Antibody substitutions against a DUF2283 domain-containing protein

The target was a DUF2283 domain-containing protein from a Dehalococcoidia bacterium: MKLEYDRKADAIYIYLSDAPYSYGRDLDKERRIDYAEDDTPIGVELLCVSEGLITDGLPNRAEIEQALSDRGIKIFA

The starting antibody Fv, numbered sequentially along each chain (H: for heavy, L: for light, with target residues unprefixed), was: VH: EVQLVESGGGLVQPGGSLRLSCAASGFTISTNEMHWVRQAPGKGLEWVAYIYARVSYTSYADSVKGRFTISADTSKNTAYLQMNSLRAEDTAVYYCARQRLSELSPGGDPITTGMDYWGQGTLVTVSS VL: DIQMTQSPSSLSASVGDRVTITCRASQSISNALAWYQQKPGKAPKLLIYSASSLQSGVPSRFSGSRSGTDFTLTISSLQPEDFATYYCQQDYSETDTFGQGTKVEIK

Predicted starting complex, target first:
Amino acid sequence: MKLEYDRKADAIYIYLSDAPYSYGRDLDKERRIDYAEDDTPIGVELLCVSEGLITDGLPNRAEIEQALSDRGIKIFA
Amino acid sequence: EVQLVESGGGLVQPGGSLRLSCAASGFTISTNEMHWVRQAPGKGLEWVAYIYARVSYTSYADSVKGRFTISADTSKNTAYLQMNSLRAEDTAVYYCARQRLSELSPGGDPITTGMDYWGQGTLVTVSS
Amino acid sequence: DIQMTQSPSSLSASVGDRVTITCRASQSISNALAWYQQKPGKAPKLLIYSASSLQSGVPSRFSGSRSGTDFTLTISSLQPEDFATYYCQQDYSETDTFGQGTKVEIK
């Protein structure tokens, strides 16, 4: 699972699929899910990373939490 | 093939305004950092600003804050630098440059990147 | 602001010489340092990123290293095409900073 990080923007992007981008949907101000045309989740954008991340409602939540944990990124329960 | 082409430079009076464009091809600007870097005649490189358009993040050098605005039009794959209240010390060749996002690896430090592609530069001269 | 102090300001060397250029950061920047080469009238070219990683297409005679806040660019055997000005650049803070440059001339 590929994660991109901009330390200055305090933002992570998580890649879930190589399918082309079609649309995105905000879960809240800090969390967005990007989708392909067939509604497959293709990526997740997470902001305010240094304050700790909330994973509730994310697709592939268990995989995402493992990938974040493997990289030492704080997650709130 | 990645290419960056700057345009919009020219001669302008102090206090004037100018808008620079950076047309990108071969990659998507919104998923990269886009930078402006300037070089006054006979001088070194000076970083000016960058934009990470995916998250609407911008940052500016202190020397240009409040006078310059970086922006992106993702439908045209083009970054811009709006320069207002120009001063003689803003005279320089202005380059745009691309920087890829850092990748995070398990158990490792973040891999930082550099500005791997640059345009040819556009000259801005601020003179009475 | 993080200041990058580059030394020397200029140097003269012969083809085949080992050339070393240093940058010192005014505070810790981790490995967030890049090296660039610039020839007259041209845009800069990325040589090294993340302190020591060689950019694709750059000759292996170029290398970078870090010791604390001191960073070094080494050209193991100077070639005629290595005449240029070299810059370091940090991207650790919100504002990037370049060193003042090192001009490399042939003796």
């Amino acid at each position: 699972m590929k994660l991109e990080y901009d330390r200055k923007a305090d933002a992570i992007y998580i890649y879930l699929s190589d399918a082309p981008y079609s649309y995105g949907r905000d879960l809240d101000k800090e969390r967005r899910i990007d989708y392909a045309e067939d509604d497959t989740p293709i990526g997740v954008e997470l902001l305010c990373v240094s304050e700790g991340l909330i994973t509730d409602g994310l697709p592939n939540r268990a995989e995402i939490e493992q990938a974040l944990s493997d990289r030492g990124i704080k997650i709130f329960a | 093939e990645v290419q960056l082409v700057e345009s919009g430079g020219g001669l302008v009076q102090p206090g004037g305004s100018l808008r620079l464009s950076c047309a990108a091809s071969g990659f998507t600007i919104s998923t990269n950092e886009m930078h402006w870097v300037r070089q006054a005649p006979g001088k070194g490189l000076e970083w000016v600003a960058y934009i990470y358009a995916r998250v609407s993040y911008t940052s500016y050098a202190d020397s240009v804050k409040g006078r310059f605005t970086i922006s992106a039009d993702t439908s045209k794959n083009t970054a811009y630098l709006q320069m207002n209240s120009l001063r003689a010390e803003d005279t320089a060749v202005y380059y745009c440059a691309r920087q890829r996002l850092s990748e995070l690896s398990p158990g490792g430090d973040p891999i930082t990147t550099g500005m791997d592609y640059w345009g040819q530069g556009t000259l801005v001269t601020v003179s009475s | 602001d993080i200041q990058m102090t580059q030394s020397p300001s200029s140097l003269s060397a012969s083809v085949g010489d080992r050339v070393t250029i240093t940058c010192r950061a005014s505070q810790s920047i981790s490995n967030a340092l890049a090296w660039y080469q610039q020839k007259p009238g041209k845009a800069p070219k990325l040589l090294i990123y993340s302190a020591s990683s060689l950019q694709s297409g750059v000759p292996s005679r170029f290398s970078g290293s870090r010791s604390g806040t001191d960073f070094t660019l080494t050209i193991s055997s100077l070639q005629p095409e290595d005449f240029a000005t070299y810059y370091c650049q940090q991207d650790y803070s919100e504002t990037d900073t370049f060193g003042q440059g090192t001009k490399v001339e042939i003796k």

The structures and binding effects described here, however plausible, were computed rather than measured.

1. The first variant put tyrosine in place of H:Pro106, which lay against Arg71, and glutamate in place of L:Tyr92, which rested on Arg7 and made a backbone hydrogen bond to it. Predicted binding was weaker, so the starting design remained the reference. The new tyrosine leaned on Asp70 instead, while the glutamate formed a salt bridge with Arg7. That charge pair perhaps could not repay the loss of proline's packing and rigidity.

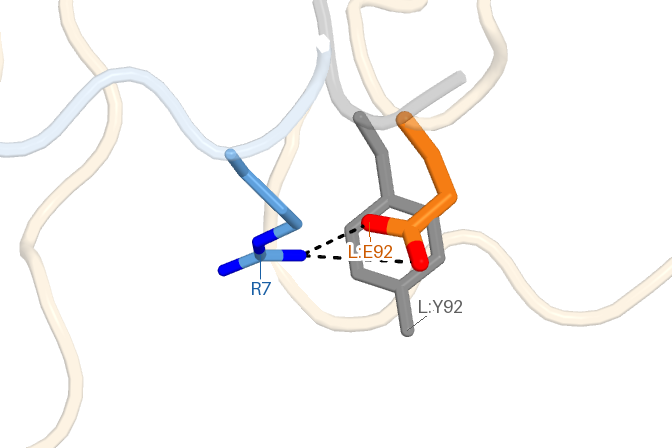
Glutamate in place of L:Tyr92 near Arg7, with the old side chain gray, the new one orange and the target blue. In every panel, a dashed line is a polar contact in that particular model; some don't hold up in repeat predictions, and the text doesn't count them.

2. Next came alanine in place of H:Ser102, whose backbone paired with that of Tyr5, and glycine in place of L:Ser93, which grazed Arg7 and Lys8. This variant ranked higher and became the reference. Both positions kept their contacts, and H:Leu101 slipped off Asp6, so the contacts did not explain the gain.

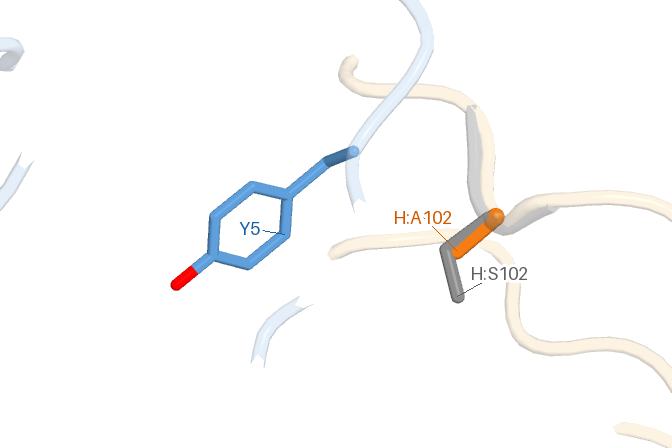
Alanine in place of H:Ser102, beside Tyr5.

3. Glutamate in place of L:Asp96 lengthened a side chain that formed a salt bridge with Lys8. Predicted binding was about the same, and the reference stood. The bridge survived, suggesting that the flexible lysine could reach either acid.

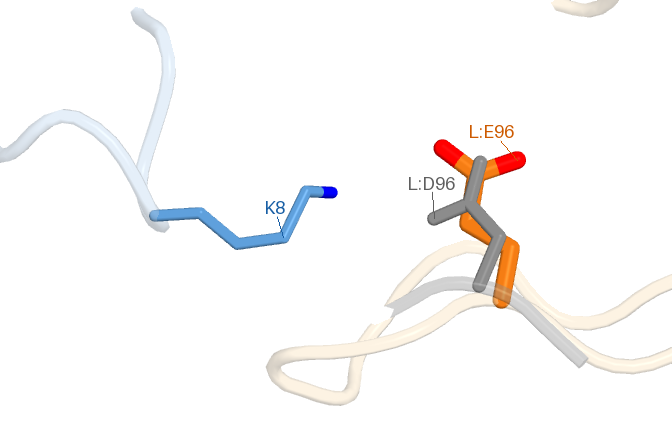
Glutamate in place of L:Asp96, beside Lys8.

4. This variant had serine in place of H:Ala102, the backbone partner of Tyr5, and valine in place of H:Glu103, which rested on Lys2. It ranked level with the reference and was not kept. Serine preserved the backbone bond, while valine only brushed Lys2 and Leu3, so close contact with Lys2 seemed dispensable.

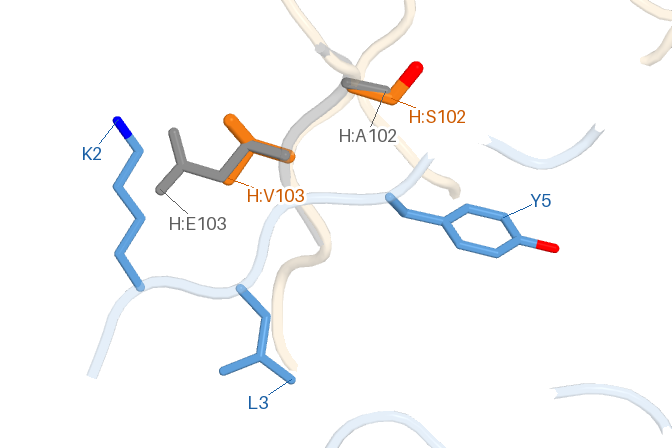
Serine in place of H:Ala102 and valine in place of H:Glu103, with Lys2, Leu3 and Tyr5.

5. Threonine went in place of H:Leu104, and arginine in place of L:Glu94, which skimmed Lys8. The leucine had nestled against Tyr5, Ile12 and Arg71, with backbone hydrogen bonds to Leu3 and Arg71. Predicted binding was far weaker, and both substitutions were dropped. The complex could not be modelled reliably. Losing leucine's nonpolar bulk was a plausible cause, though the charge reversal might have contributed.

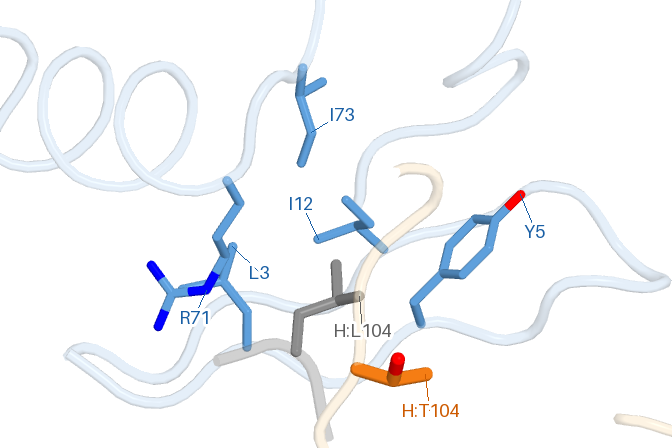
Threonine in place of H:Leu104, with Leu3, Tyr5, Ile12, Arg71 and Ile73.

6. Leucine in place of H:Val55 enlarged a residue that sat against Ala11, Glu45 and Leu47. It was expected to reduce affinity sharply, and valine stayed. Leucine still touched Glu45 and Leu47 but not Ala11, and H:Arg54 lost both its salt bridge to Glu4 and its hydrogen bond to Tyr15. The added bulk probably displaced that neighbour.

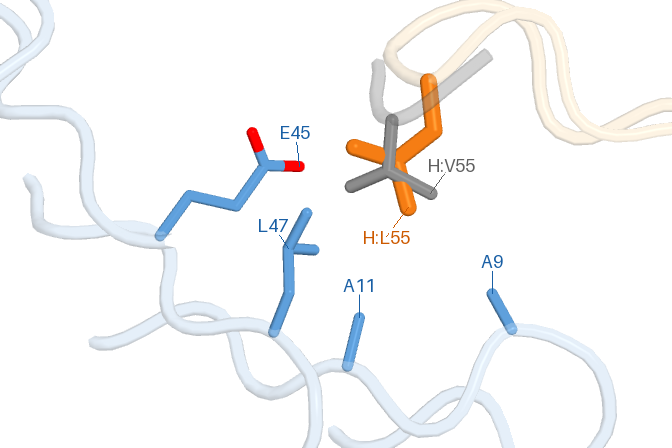
Leucine in place of H:Val55, with Ala9, Ala11, Glu45 and Leu47.

7. Glycine in place of H:Leu104 removed the side chain lodged among Tyr5, Ile12 and Arg71. The variant ranked far lower and was discarded. No dependable binding arrangement emerged. This single substitution showed the leucine's importance, presumably in filling that patch and steadying the loop.

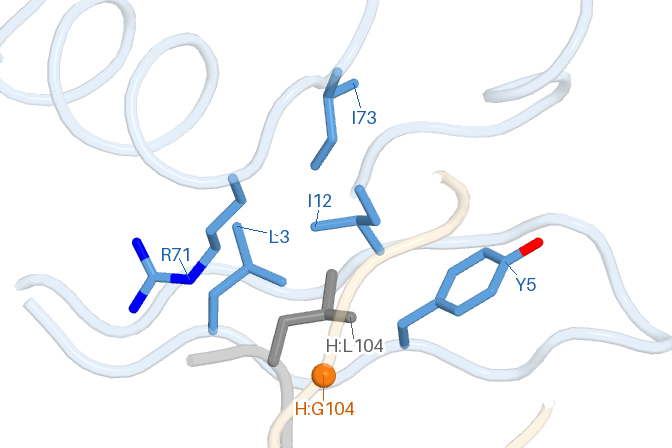
Glycine in place of H:Leu104, with Leu3, Tyr5, Ile12, Arg71 and Ile73.

8. Arginine was tried in place of H:Tyr50, which hydrogen-bonded to Asp6 and lay against Asp6 and Lys8. Expected affinity hardly moved, and tyrosine was retained. Arginine touched Lys8 despite their like charges, while Lys8 lost its bonds to H:Tyr57 and L:Asp96. The contacts left unclear why this was tolerated.

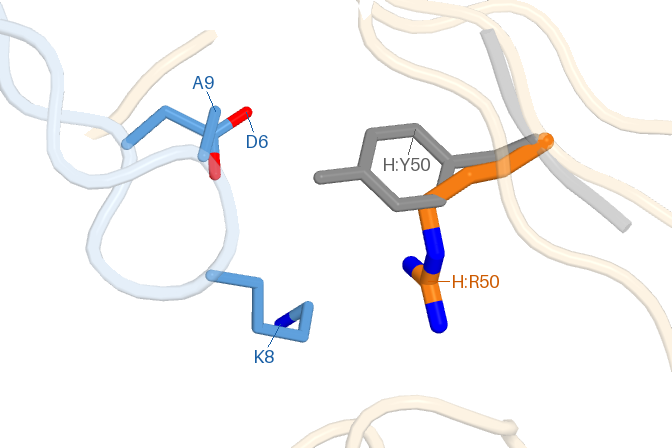
Arginine in place of H:Tyr50, with Asp6, Lys8 and Ala9.

9. Glutamate in place of L:Tyr92, whose ring rested on Arg7, now came alone. Predicted binding was essentially unchanged, as was the reference. The backbone bond to Arg7 persisted without the packing, and H:Arg54 lost its bridge to Glu4. This pointed to the H:Pro106 substitution as the first variant's likelier liability, although the reference had changed since then.

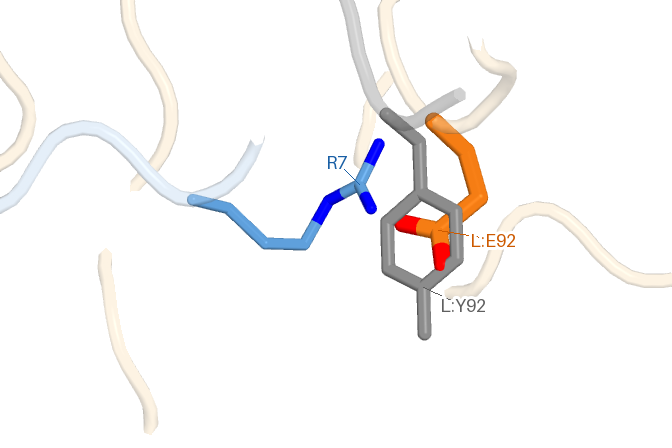
Glutamate in place of L:Tyr92, beside Arg7.

10. Tryptophan in place of H:Tyr50 brought a larger ring to the position touching Asp6 and Lys8. It was expected to hurt badly and was rejected. Tryptophan kept contact with Lys8 but lost the hydrogen bond to Asp6, and H:Arg54 lost its bonds to Glu4 and Tyr15. Since arginine had given up the Asp6 bond harmlessly, the broad, rigid ring was the likelier problem.

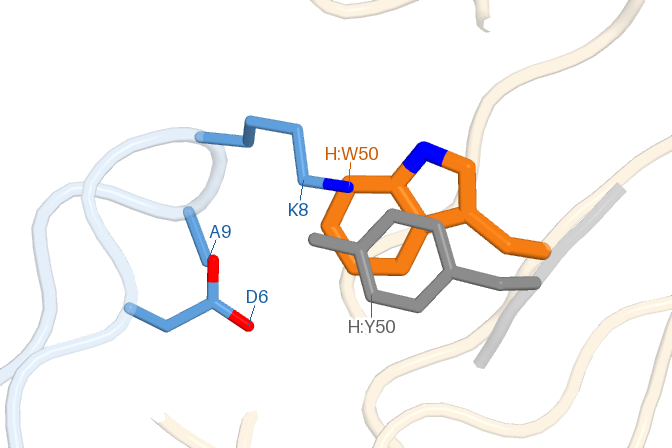
Tryptophan in place of H:Tyr50, with Asp6, Lys8 and Ala9.

11. Isoleucine in place of H:Leu101, which touched Glu4, was combined with serine in place of H:Ala102, which paired with the Tyr5 backbone. The pair was expected neither to help nor to hurt, and was set aside. Isoleucine spread across Glu4, Tyr5 and Asp6, and serine held the backbone bond. Broader contact was apparently no guarantee of a gain.

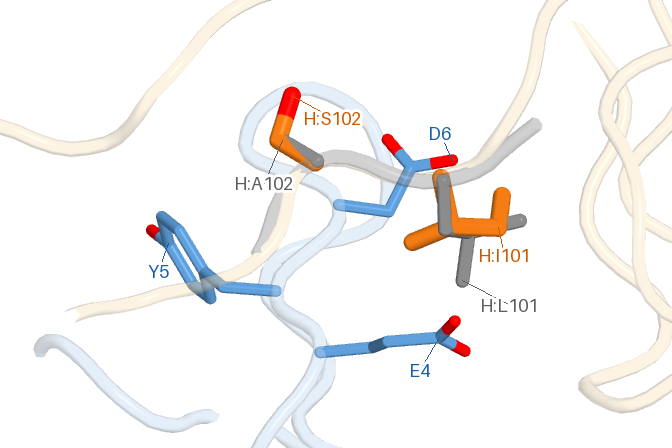
Isoleucine in place of H:Leu101 and serine in place of H:Ala102, with Glu4, Tyr5 and Asp6.

12. Phenylalanine went in place of H:Leu101, against Glu4, and tryptophan in place of L:Tyr92, against Arg7. Predicted binding was much weaker, and the reference held. Phenylalanine touched Glu4 and Asp6, and tryptophan preserved the Arg7 contacts, but H:Arg54 lost its Glu4 and Tyr15 bonds and approached the like-charged Arg32. Either larger ring could have shifted the fit.

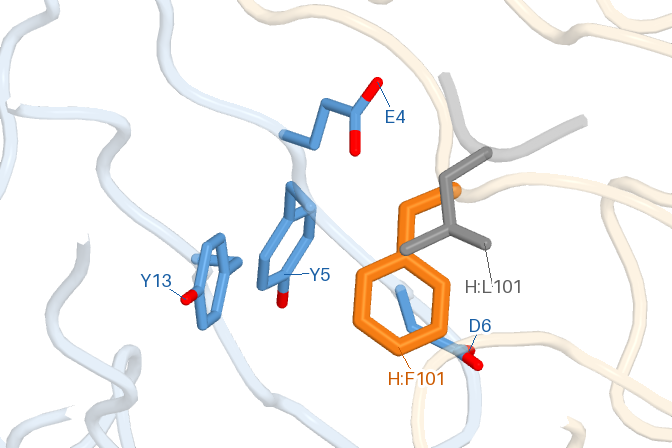
Phenylalanine in place of H:Leu101, with Glu4, Tyr5, Asp6 and Tyr13.

13. Valine in place of H:Leu101 shortened the side chain resting on Glu4. It was expected to enhance affinity and entered the reference. Valine contacted Glu4, Tyr5 and Asp6, and L:Tyr92 gained a hydrogen bond to Arg7. A compact side chain may have suited this target strand, but isoleucine had reached the same residues, so those contacts were not the whole explanation.

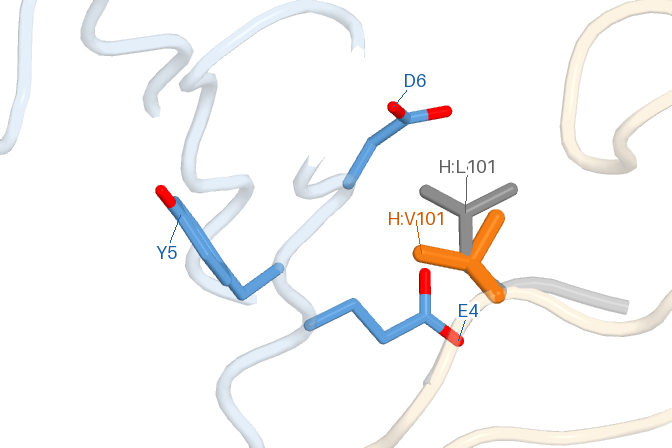
Valine in place of H:Leu101, with Glu4, Tyr5 and Asp6.

14. Lysine in place of H:Leu104, which sat among Tyr5, Ile12 and Arg71, came with threonine in place of H:Ser105, which grazed Arg71. The variant ranked far lower and was abandoned. Threonine stayed peripheral, while lysine kept the backbone bonds and touched Leu3, Tyr5 and Arg71, but not Ile12. Hydrogen bonds vanished elsewhere, including that between H:Gly107 and Asp70. A positive charge probably fitted poorly in a greasy patch beside Arg71, though lysine was not tested alone.

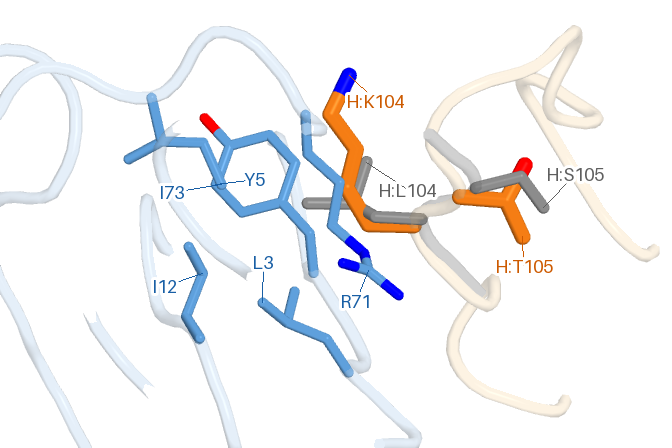
Lysine in place of H:Leu104 and threonine in place of H:Ser105, with Leu3, Tyr5, Ile12 and Arg71.

15. Tyrosine went in place of H:Arg54, which bonded to Glu4 and Tyr15 and lay on Tyr13, and isoleucine in place of H:Ser105, at the edge of Arg71. Together they were expected to reduce affinity, and neither was kept. Tyrosine touched and hydrogen-bonded to Tyr13, while isoleucine only brushed Arg71. The loss of arginine's bonds to Glu4 and Tyr15 was the probable cost.

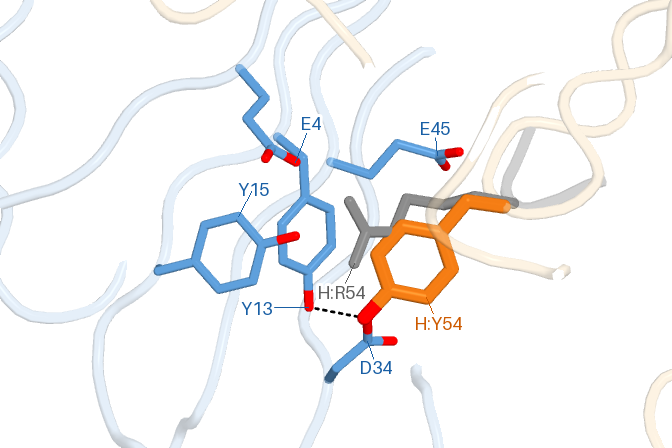
Tyrosine in place of H:Arg54, with Glu4, Tyr13 and Tyr15.

16. Leucine in place of H:Ser105, which skimmed Arg71, accompanied valine in place of H:Pro110, which had no consistent target contact. Predicted binding was stronger, making this the reference. Leucine remained marginal, but valine reached Tyr5, and H:Leu104 shifted from Ile12 to Ile73. Extra nonpolar cover for Tyr5 was a plausible reason, although neither substitution was isolated.

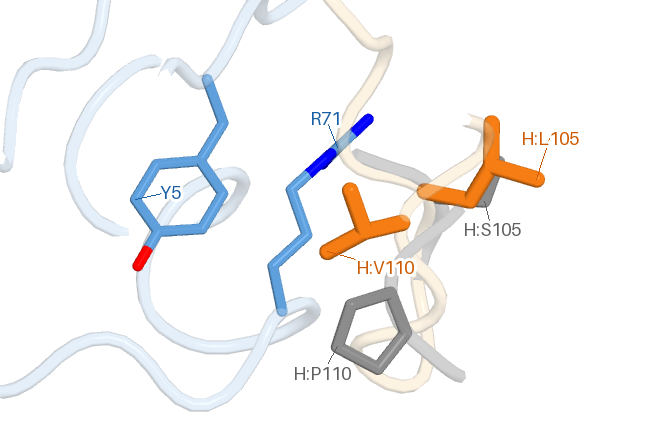
Valine in place of H:Pro110 and leucine in place of H:Ser105, with Tyr5 and Arg71.

17. Arginine in place of H:Ser30 and valine in place of H:Met34 altered positions with no stable hold on the target. The variant ranked about level and was not adopted. Arginine reached Tyr21, valine stayed out of contact, and L:Asp91 formed a salt bridge with Lys8. These additions seemingly brought little net benefit.

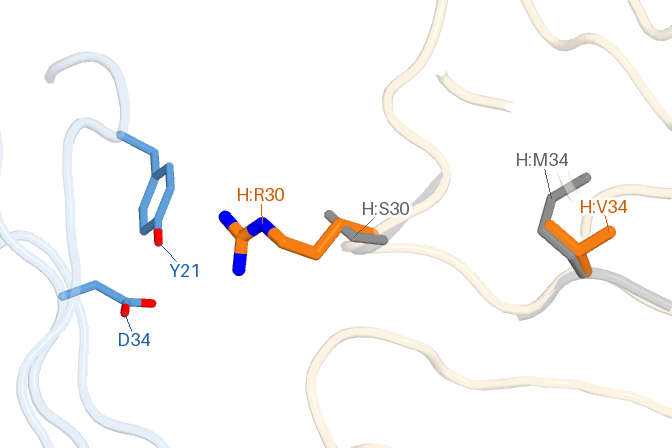
Arginine in place of H:Ser30 and valine in place of H:Met34, with the target's Tyr21 and Asp34.

The best design was variant 16, which carried H:Val101, H:Ala102, H:Leu105, H:Val110 and L:Gly93. It ranked far higher than the start, and its interface was predicted with confidence. Its sequence was: VH: EVQLVESGGGLVQPGGSLRLSCAASGFTISTNEMHWVRQAPGKGLEWVAYIYARVSYTSYADSVKGRFTISADTSKNTAYLQMNSLRAEDTAVYYCARQRVAELLPGGDVITTGMDYWGQGTLVTVSS VL: DIQMTQSPSSLSASVGDRVTITCRASQSISNALAWYQQKPGKAPKLLIYSASSLQSGVPSRFSGSRSGTDFTLTISSLQPEDFATYYCQQDYGETDTFGQGTKVEIK

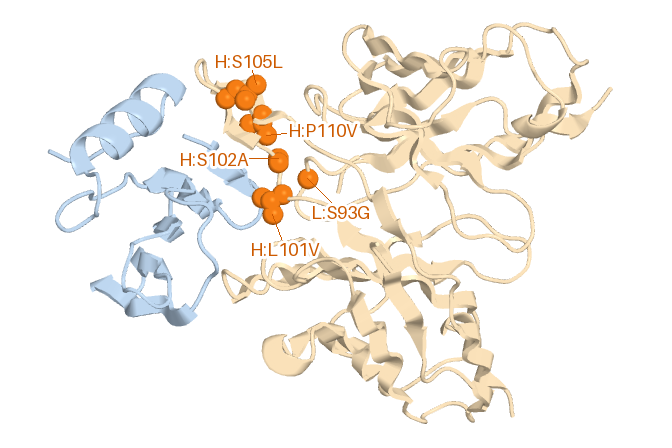
The final complex, with the target pale blue, the binder pale orange and the side chains that differ from the start as orange spheres.

Overall, the predictions favored a third heavy-chain loop that paired backbone to backbone with the target, through H:Ala102 to Tyr5, H:Leu104 to Leu3 and H:Gly107 to Asp70. Its side chains did best with a nonpolar anchor, H:Leu104, between Tyr5 and the Arg71 helix, a compact H:Val101 along the strand, and probably H:Pro106 and H:Val110 in support. Alongside that loop, they favored a positive H:Arg54 reaching Glu4 and Tyr15, next to a small H:Val55. The light-chain contacts were more forgiving, accepting either acid opposite Lys8 and tyrosine or glutamate opposite Arg7.

The predictions argued against tiny, polar or charged replacements for H:Leu104, and against extra bulk in the form of tryptophan for H:Tyr50, leucine for H:Val55 and possibly phenylalanine for H:Leu101. Each of those bulkier variants broke the modelled bonds from H:Arg54 to both Glu4 and Tyr15.